Side-chain replacements in a nanobody designed against an RNA polymerase sigma subunit

The target was DNA-directed RNA polymerase subunit sigma from Actinomycetes.

Target sequence: MQPGTGGFAEVYAAHVAPVWRYVRLRVPADSDAEDVTSQVFERAIRAWPGYDPARGSVGAWLTGIARYTVADWWRRAGRELPTDPAAPSLAGGTADDDPEGEVLRRLGADEVRRRLGHLTPREREAVALRFGSELTSAEIGALLDVTPSAARMLVHRAVGRLREVLADE

Starting nanobody sequence: EVQLLESGGGEVQPGGSLRLSCAASGFTLSSYIMSWYRQAPGKQREWVSVIFKSGATLYAESVKGRFTISRDNAKNTLYLQMSSLRAEDTAVYYCAKESFRGLDLSHYWGQGTLVTVKP

Folding the sequences together gives this model.
Amino acid sequence: MQPGTGGFAEVYAAHVAPVWRYVRLRVPADSDAEDVTSQVFERAIRAWPGYDPARGSVGAWLTGIARYTVADWWRRAGRELPTDPAAPSLAGGTADDDPEGEVLRRLGADEVRRRLGHLTPREREAVALRFGSELTSAEIGALLDVTPSAARMLVHRAVGRLREVLADE
Amino acid sequence: EVQLLESGGGEVQPGGSLRLSCAASGFTLSSYIMSWYRQAPGKQREWVSVIFKSGATLYAESVKGRFTISRDNAKNTLYLQMSSLRAEDTAVYYCAKESFRGLDLSHYWGQGTLVTVKP
């Protein structure tokens, strides 16, 4: 059985935006986030022959590679995620039933990172998985090695914390 | 200011070859993910190929084996070598810099260059 009969090209086209969003929510500077995003896809191209759709969606698989690549980037930097308010604000699009996501898309990258600096590392990743990668609670649970119920609780707590942080409009 | 200028389009017979160029200014081309897109008359713009910062490449299935994306970093220029051209390859071809602004993905586009493969 062949993985992904449409090939990796269609995966790239469909998933570059979610991967970018996940990485940008985890990595402070635009140039670093672009480097990490490129590395994610380079790793994904090499790993594509081994992708097994029975074990998870392409989106979850790519996000797993992205999580690894972000972690590797931080290890090479030798420190915890810093707060860095350098990048300009950008306007985003509109989503019908996603008010926290909508606010995040309207903020500039550095403002998003600054506001997320008040969250724990685990909460910050939950926000990135929920609003960047657009994964289900089951997929988030699998990636974080927790139950779907625990993933839902973590995401719920992180969204509540994000709502508090965003309330100072 | 980011600018992309495509050239090299023209008319060819089926089975022919063309080389498209995209001169970039306002940024260092090798520091970004760069792509080719095309738009046939009456159709939506479609992705053709991408080159990543590392130099890794990827192609749409419809062009794989016939088209080669490359870059010359010294000239800050992106290329698309097209061979074994078919009538369905007739389109305006666009060079694109993928732009990662905040949490949105968008593109800077060139003006395009027309490739016509005679029926």

Nothing was measured experimentally; all structures and effects on binding are computed predictions.

The first design carried F52R/S54E, and predicted affinity worsened sharply. In the starting binder's CDR2, F52 had rested against target Y12, F41 and I45, while S54 hydrogen-bonded to target E42. The variant could not be placed reliably. A charge on a hydrophobic patch and an acid beside E42 were both plausible causes.

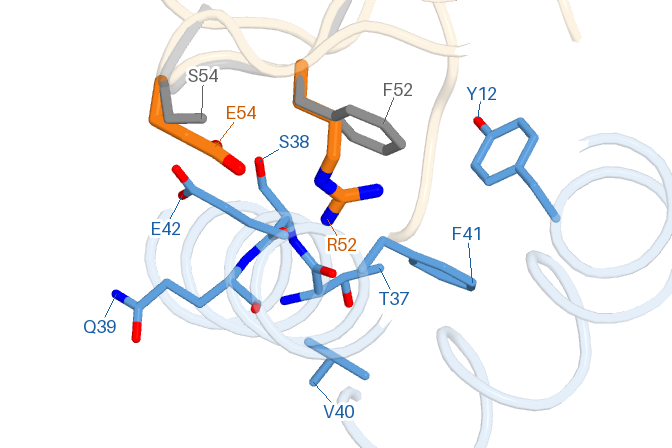
F52R/S54E overlaid on the earlier pose near target Y12, F41 and E42, with old side chains gray, new ones orange and target residues blue. Dashes in these pictures mark polar contacts in a single prediction; some don't hold up in repeat predictions, and the text doesn't count them.

Modelled engagement by the F100I/L103P variant waned greatly. In CDR3, F100 had lain against target V16, W20 and E34, and L103 against target R21, R24 and L25. No dependable pose emerged. Isoleucine may have fitted poorly, or proline may have distorted the loop.

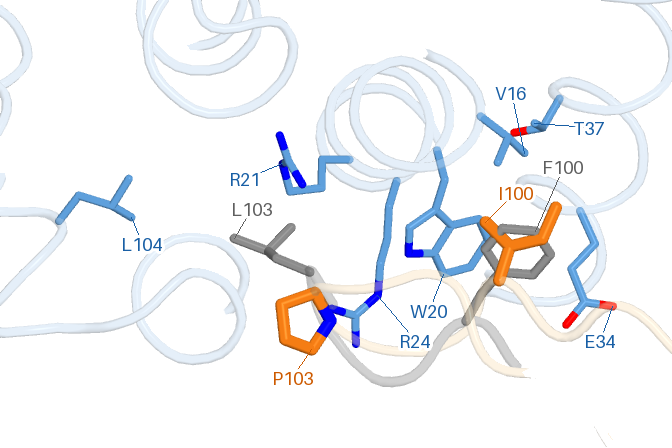
F100I/L103P with target V16, W20, R21, R24 and E34.

Under I33L/A56D, predicted affinity went down. Binder I33 in CDR1 had only grazed target Y12, whereas A56 in CDR2 sat against target E42. The new binding mode was uncertain, but repulsion between the added aspartate and E42 was a reasonable suspect.

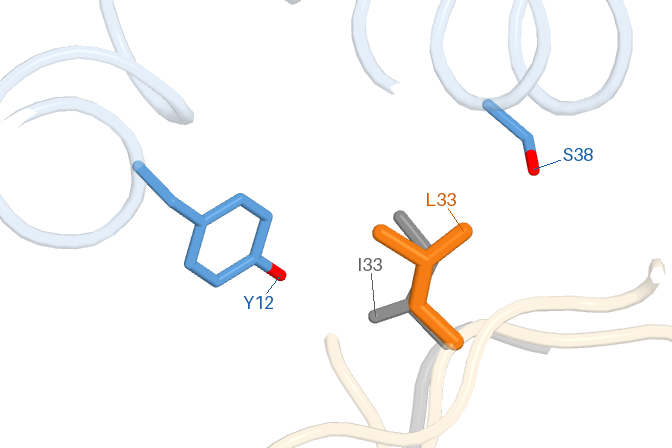
I33L with target Y12 and S38.

When the binder was modified by I33P, its computed affinity held steady. A glancing contact with target Y12 gave way to an equally light one with S38, suggesting that this position contributed little here. The starting sequence remained the incumbent.

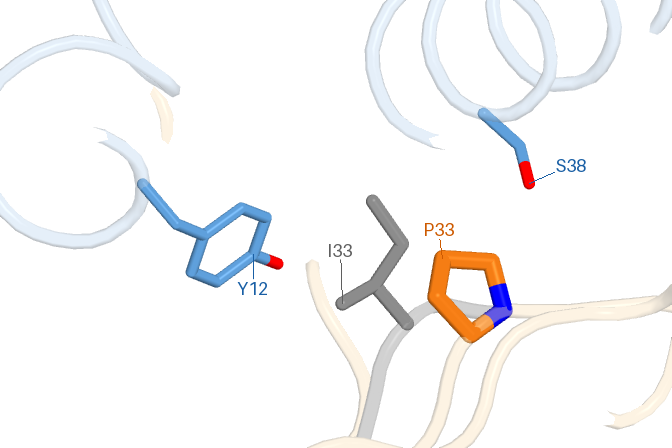
I33P beside target Y12 and S38.

Introduced into CDR3, R101S was neutral for predicted binding and was not kept. Neither arginine nor serine made a lasting contact with the target, which probably explained why the charge was dispensable.

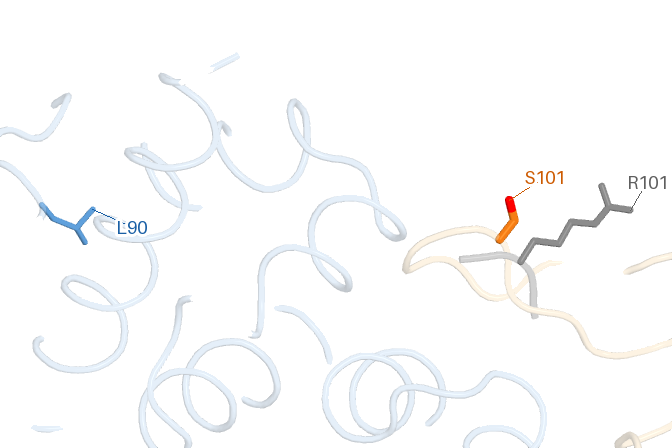
R101S with target L90.

For S54D/R101G, the direction of predicted binding was steeply downward, and no pose could be trusted. Binder S54 had hydrogen-bonded to target E42, which aspartate would tend to repel. Binder R101 had no stable contact to lose, although glycine may have loosened CDR3.

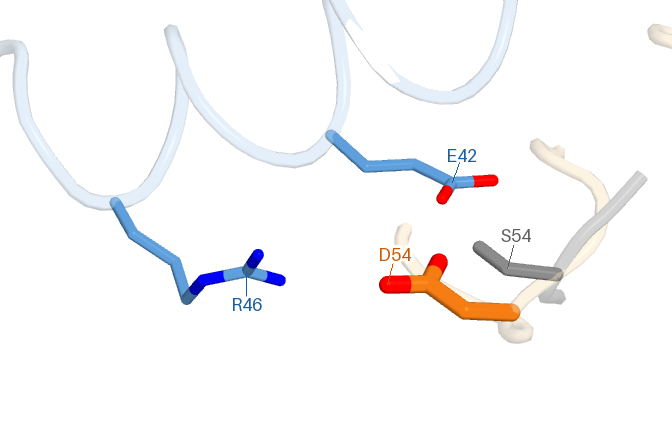
S54D with target E42 and R46.

The next design carried Y32H/L103E, and predicted affinity improved. In CDR1, histidine hydrogen-bonded to target E34, which tyrosine had simply leaned on. Binder E103 exchanged the leucine's contacts for target G108 and A109, hydrogen-bonding to the A109 backbone. Nearby, binder F100 reached target T37, the binder G102 backbone bonded to target R24, and binder D104 formed a salt bridge with target R21. The added polar contacts may have supplied the gain, but neither replacement could be credited alone. This design became the incumbent.

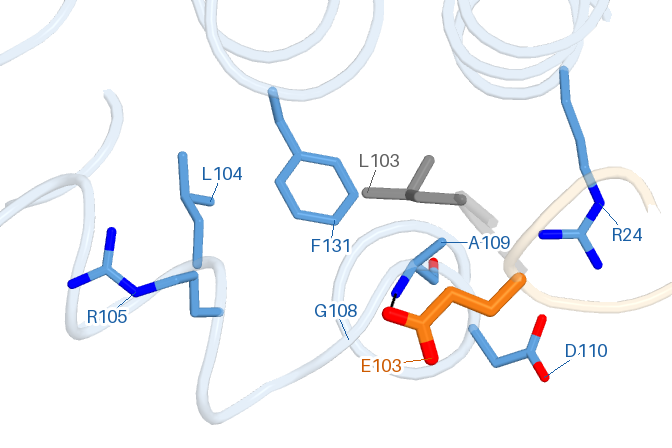
L103E with target R24, G108, A109 and D110.

Modelled engagement by the S54N/F100T variant dropped severely. In the incumbent, S54 bonded to target E42 and F100 covered target W20, E34 and T37. Threonine would cover less surface and asparagine would alter the hydrogen-bond geometry, though without a credible pose both explanations remained conjecture.

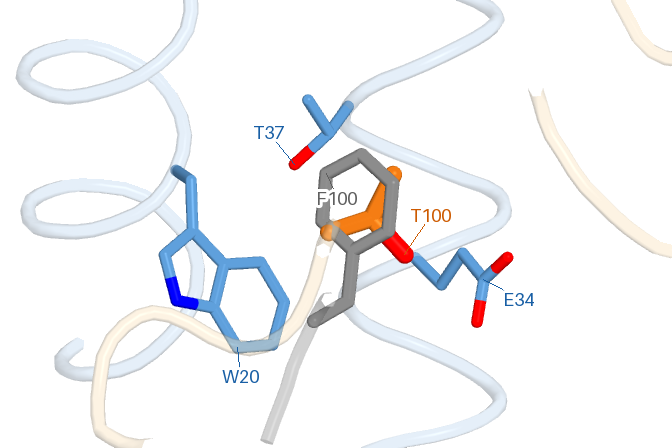
F100T overlaid on the earlier pose, with target W20, E34 and T37.

Under S54D alone, predicted affinity went down. The aspartate made a backbone hydrogen bond with target E42 and a salt bridge with target R46, but brought its negative charge close to E42. Binder F100 gained contact with target V16, while binder L105 lost target A17. Repulsion in place of the serine's hydrogen bond apparently outweighed the new salt bridge.

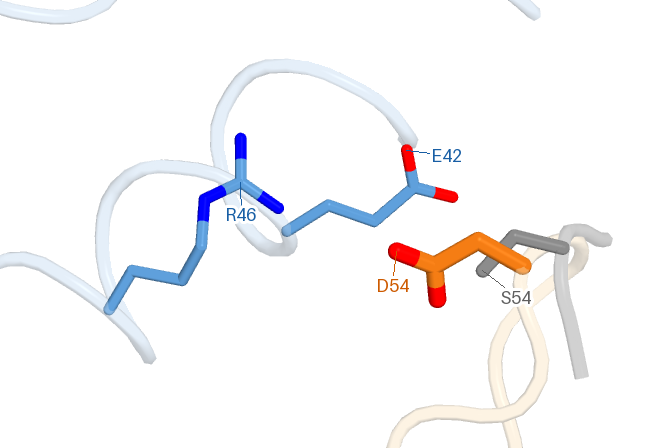
S54D beside target E42 and R46.

When the binder was modified by K53Y, its computed affinity fell steeply. The replacement removed the CDR2 lysine's salt bridge to target D35, and the variant found no convincing pose. The bulky ring may have fitted poorly while offering nothing in return.

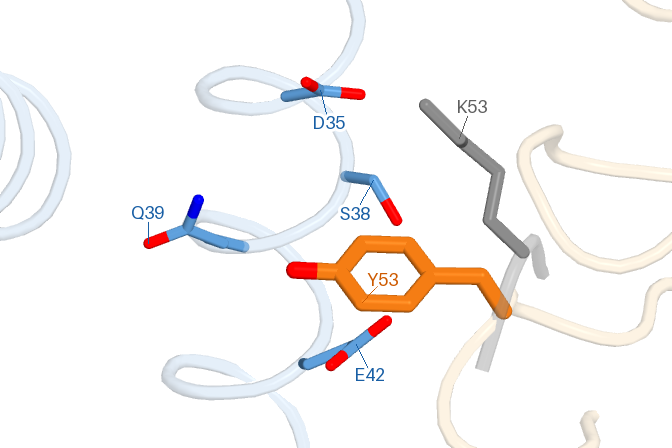
K53Y with target D35, S38, Q39 and E42.

Introduced into the incumbent, F52I was a setback for predicted binding. Phenylalanine had spanned target Y12, F41, E42 and I45, whereas isoleucine retained only E42. Hydrophobicity alone seemed insufficient, probably because the shorter, branched side chain could not reach the target's aromatic patch.

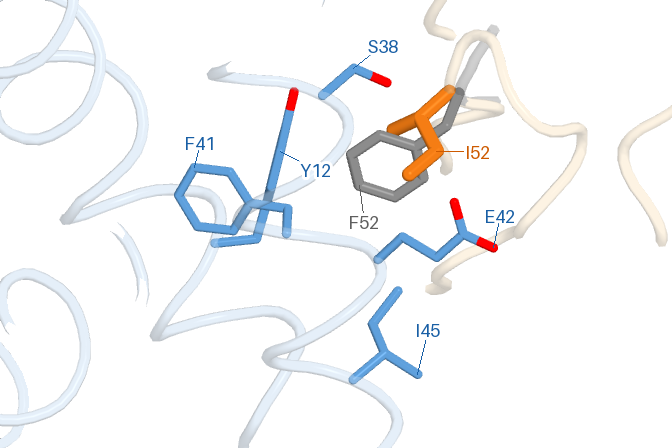
F52I with target Y12, F41, E42 and I45.

For F100R, the direction of predicted binding was downward. Arginine kept the contact with target W20 but lost E34 and T37, and binder E103 lost its hydrogen bond to the target A109 backbone. No salt bridge with E34 appeared, suggesting that this site valued packing over an opposite charge.

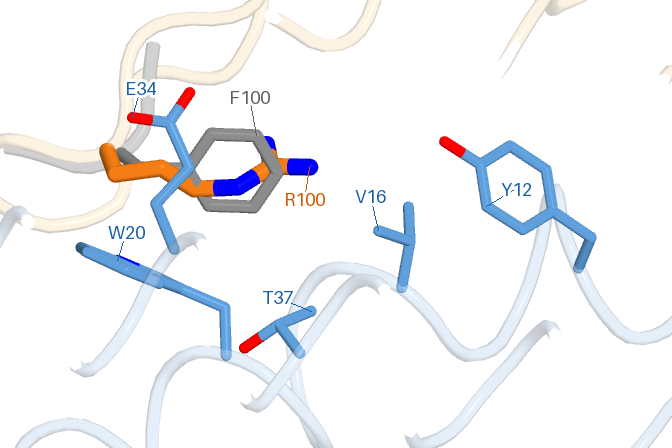
F100R with target W20, E34 and T37.

The next design carried H32R/F52M, and predicted affinity worsened greatly. It replaced both the histidine bonded to target E34 and the ring seated on target Y12, F41, E42 and I45. Longer, more flexible side chains may have reproduced neither interaction, but the complex was too uncertain to show this.

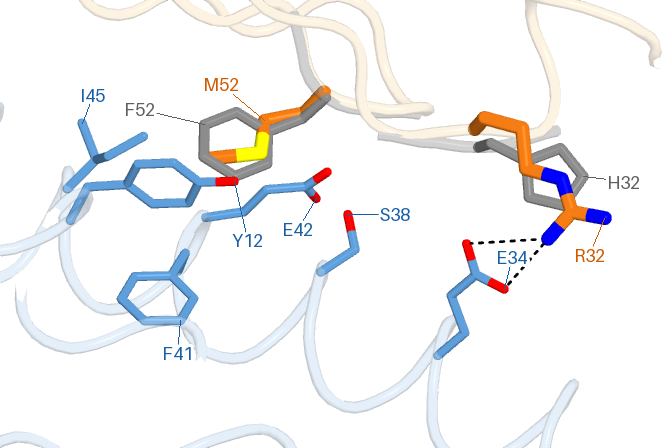
H32R/F52M with target Y12, E34, F41 and I45.

Modelled engagement by the G102L variant intensified. Glycine had offered a backbone hydrogen bond to target R24, whereas leucine settled against target V16, A17 and W20. Covering this hydrophobic surface presumably outweighed several costs: binder F100 lost target E34, binder E103 lost target G108 and its bond to A109, and binder E61 approached the like-charged target E10. G102L joined Y32H/L103E in the incumbent.

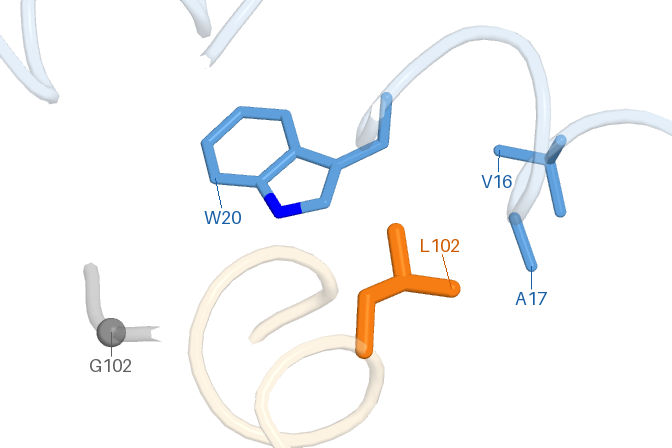
G102L with target V16, A17 and W20, the old binder overlaid on the new pose.

Under K53I/E103L, predicted affinity went up. Binder I53 gave up the salt bridge to target D35 but still lay against E34 and D35, adding packing and a backbone hydrogen bond with target S38. In the incumbent, E103 had bonded to target W20 and paired with R24, but sat near the like-charged target D110. The restored leucine instead nestled among target R21, L25, A109 and V112.

Binder I33 and F100 also gained contact with target E34, and binder S54 added a backbone hydrogen bond with target E42. Binder L102 left target A17 and now lay against R24, L25 and R113. Closer packing and relief of repulsion may have more than repaid the lost salt bridges, although the two replacements were not tested separately. Both were carried forward.

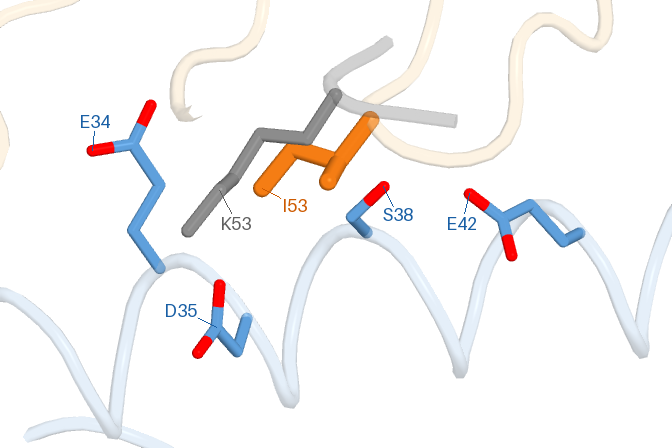
K53I with target E34, D35, S38 and E42.

When the binder was modified by F100P/L102G, its computed affinity held roughly steady. Proline kept target W20 and traded E34 for D30. Glycine lost the leucine's packing and its backbone bond to target W20, only brushing the surface, while binder L105 gained contact with W20. This redistribution may have compensated, but the contacts did not fully explain the tolerance. The incumbent was retained.

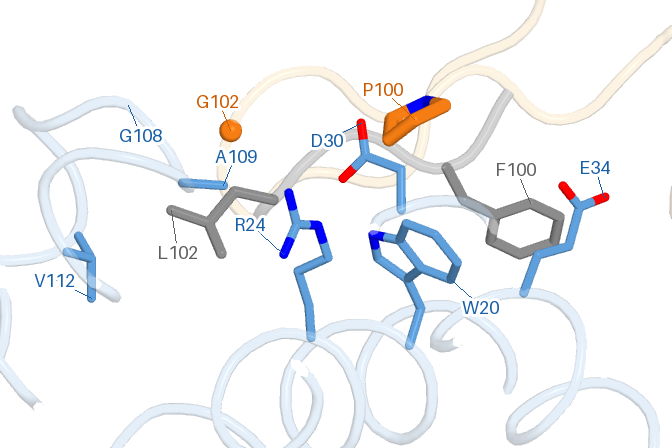
F100P/L102G with target W20, R24, D30, E34, G108 and A109.

The best design overall therefore carried Y32H/K53I/G102L, with position 103 back at its original leucine. Its predicted binding was far better than that of the start, and its interface was modelled with moderate confidence.

Final sequence: EVQLLESGGGEVQPGGSLRLSCAASGFTLSSHIMSWYRQAPGKQREWVSVIFISGATLYAESVKGRFTISRDNAKNTLYLQMSSLRAEDTAVYYCAKESFRLLDLSHYWGQGTLVTVKP

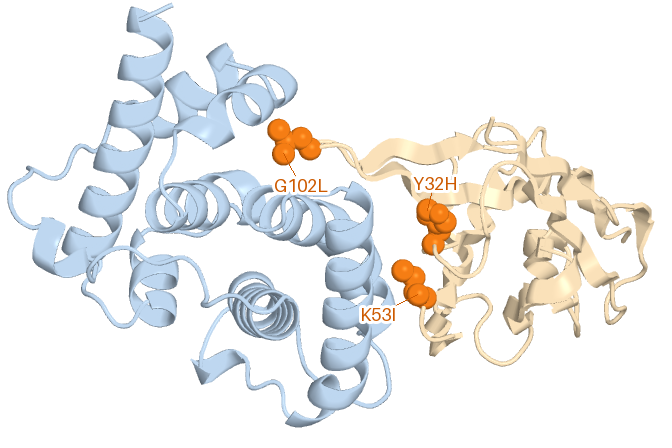
The final complex, with the target pale blue, the binder pale orange and the Y32H/K53I/G102L side chains as orange spheres.

The predictions favored an interface carried mainly by CDR2 and CDR3. In CDR2, they preferred phenylalanine at 52 over target Y12, F41 and I45, with binder W47, V50 and L58 also gathered around Y12, and a small, neutral hydrogen-bond donor at 54 facing target E42. Histidine at 32, bonded to target E34, and isoleucine at 53, against target E34, D35 and S38, belonged to improved designs, though neither was tested alone.

In CDR3, the predictions favored nonpolar side chains at 100, 102, 103 and 105, covering the target surface from V16 to L25 and around A109 to R113. Leucine at 102 was the only single replacement that raised predicted affinity, although glycine there was tolerated alongside proline at 100, and the side chain at 101 appeared to matter little. The predictions argued against acids near target E42, loss of the ring at binder position 52, tyrosine at 53 and arginine at 100.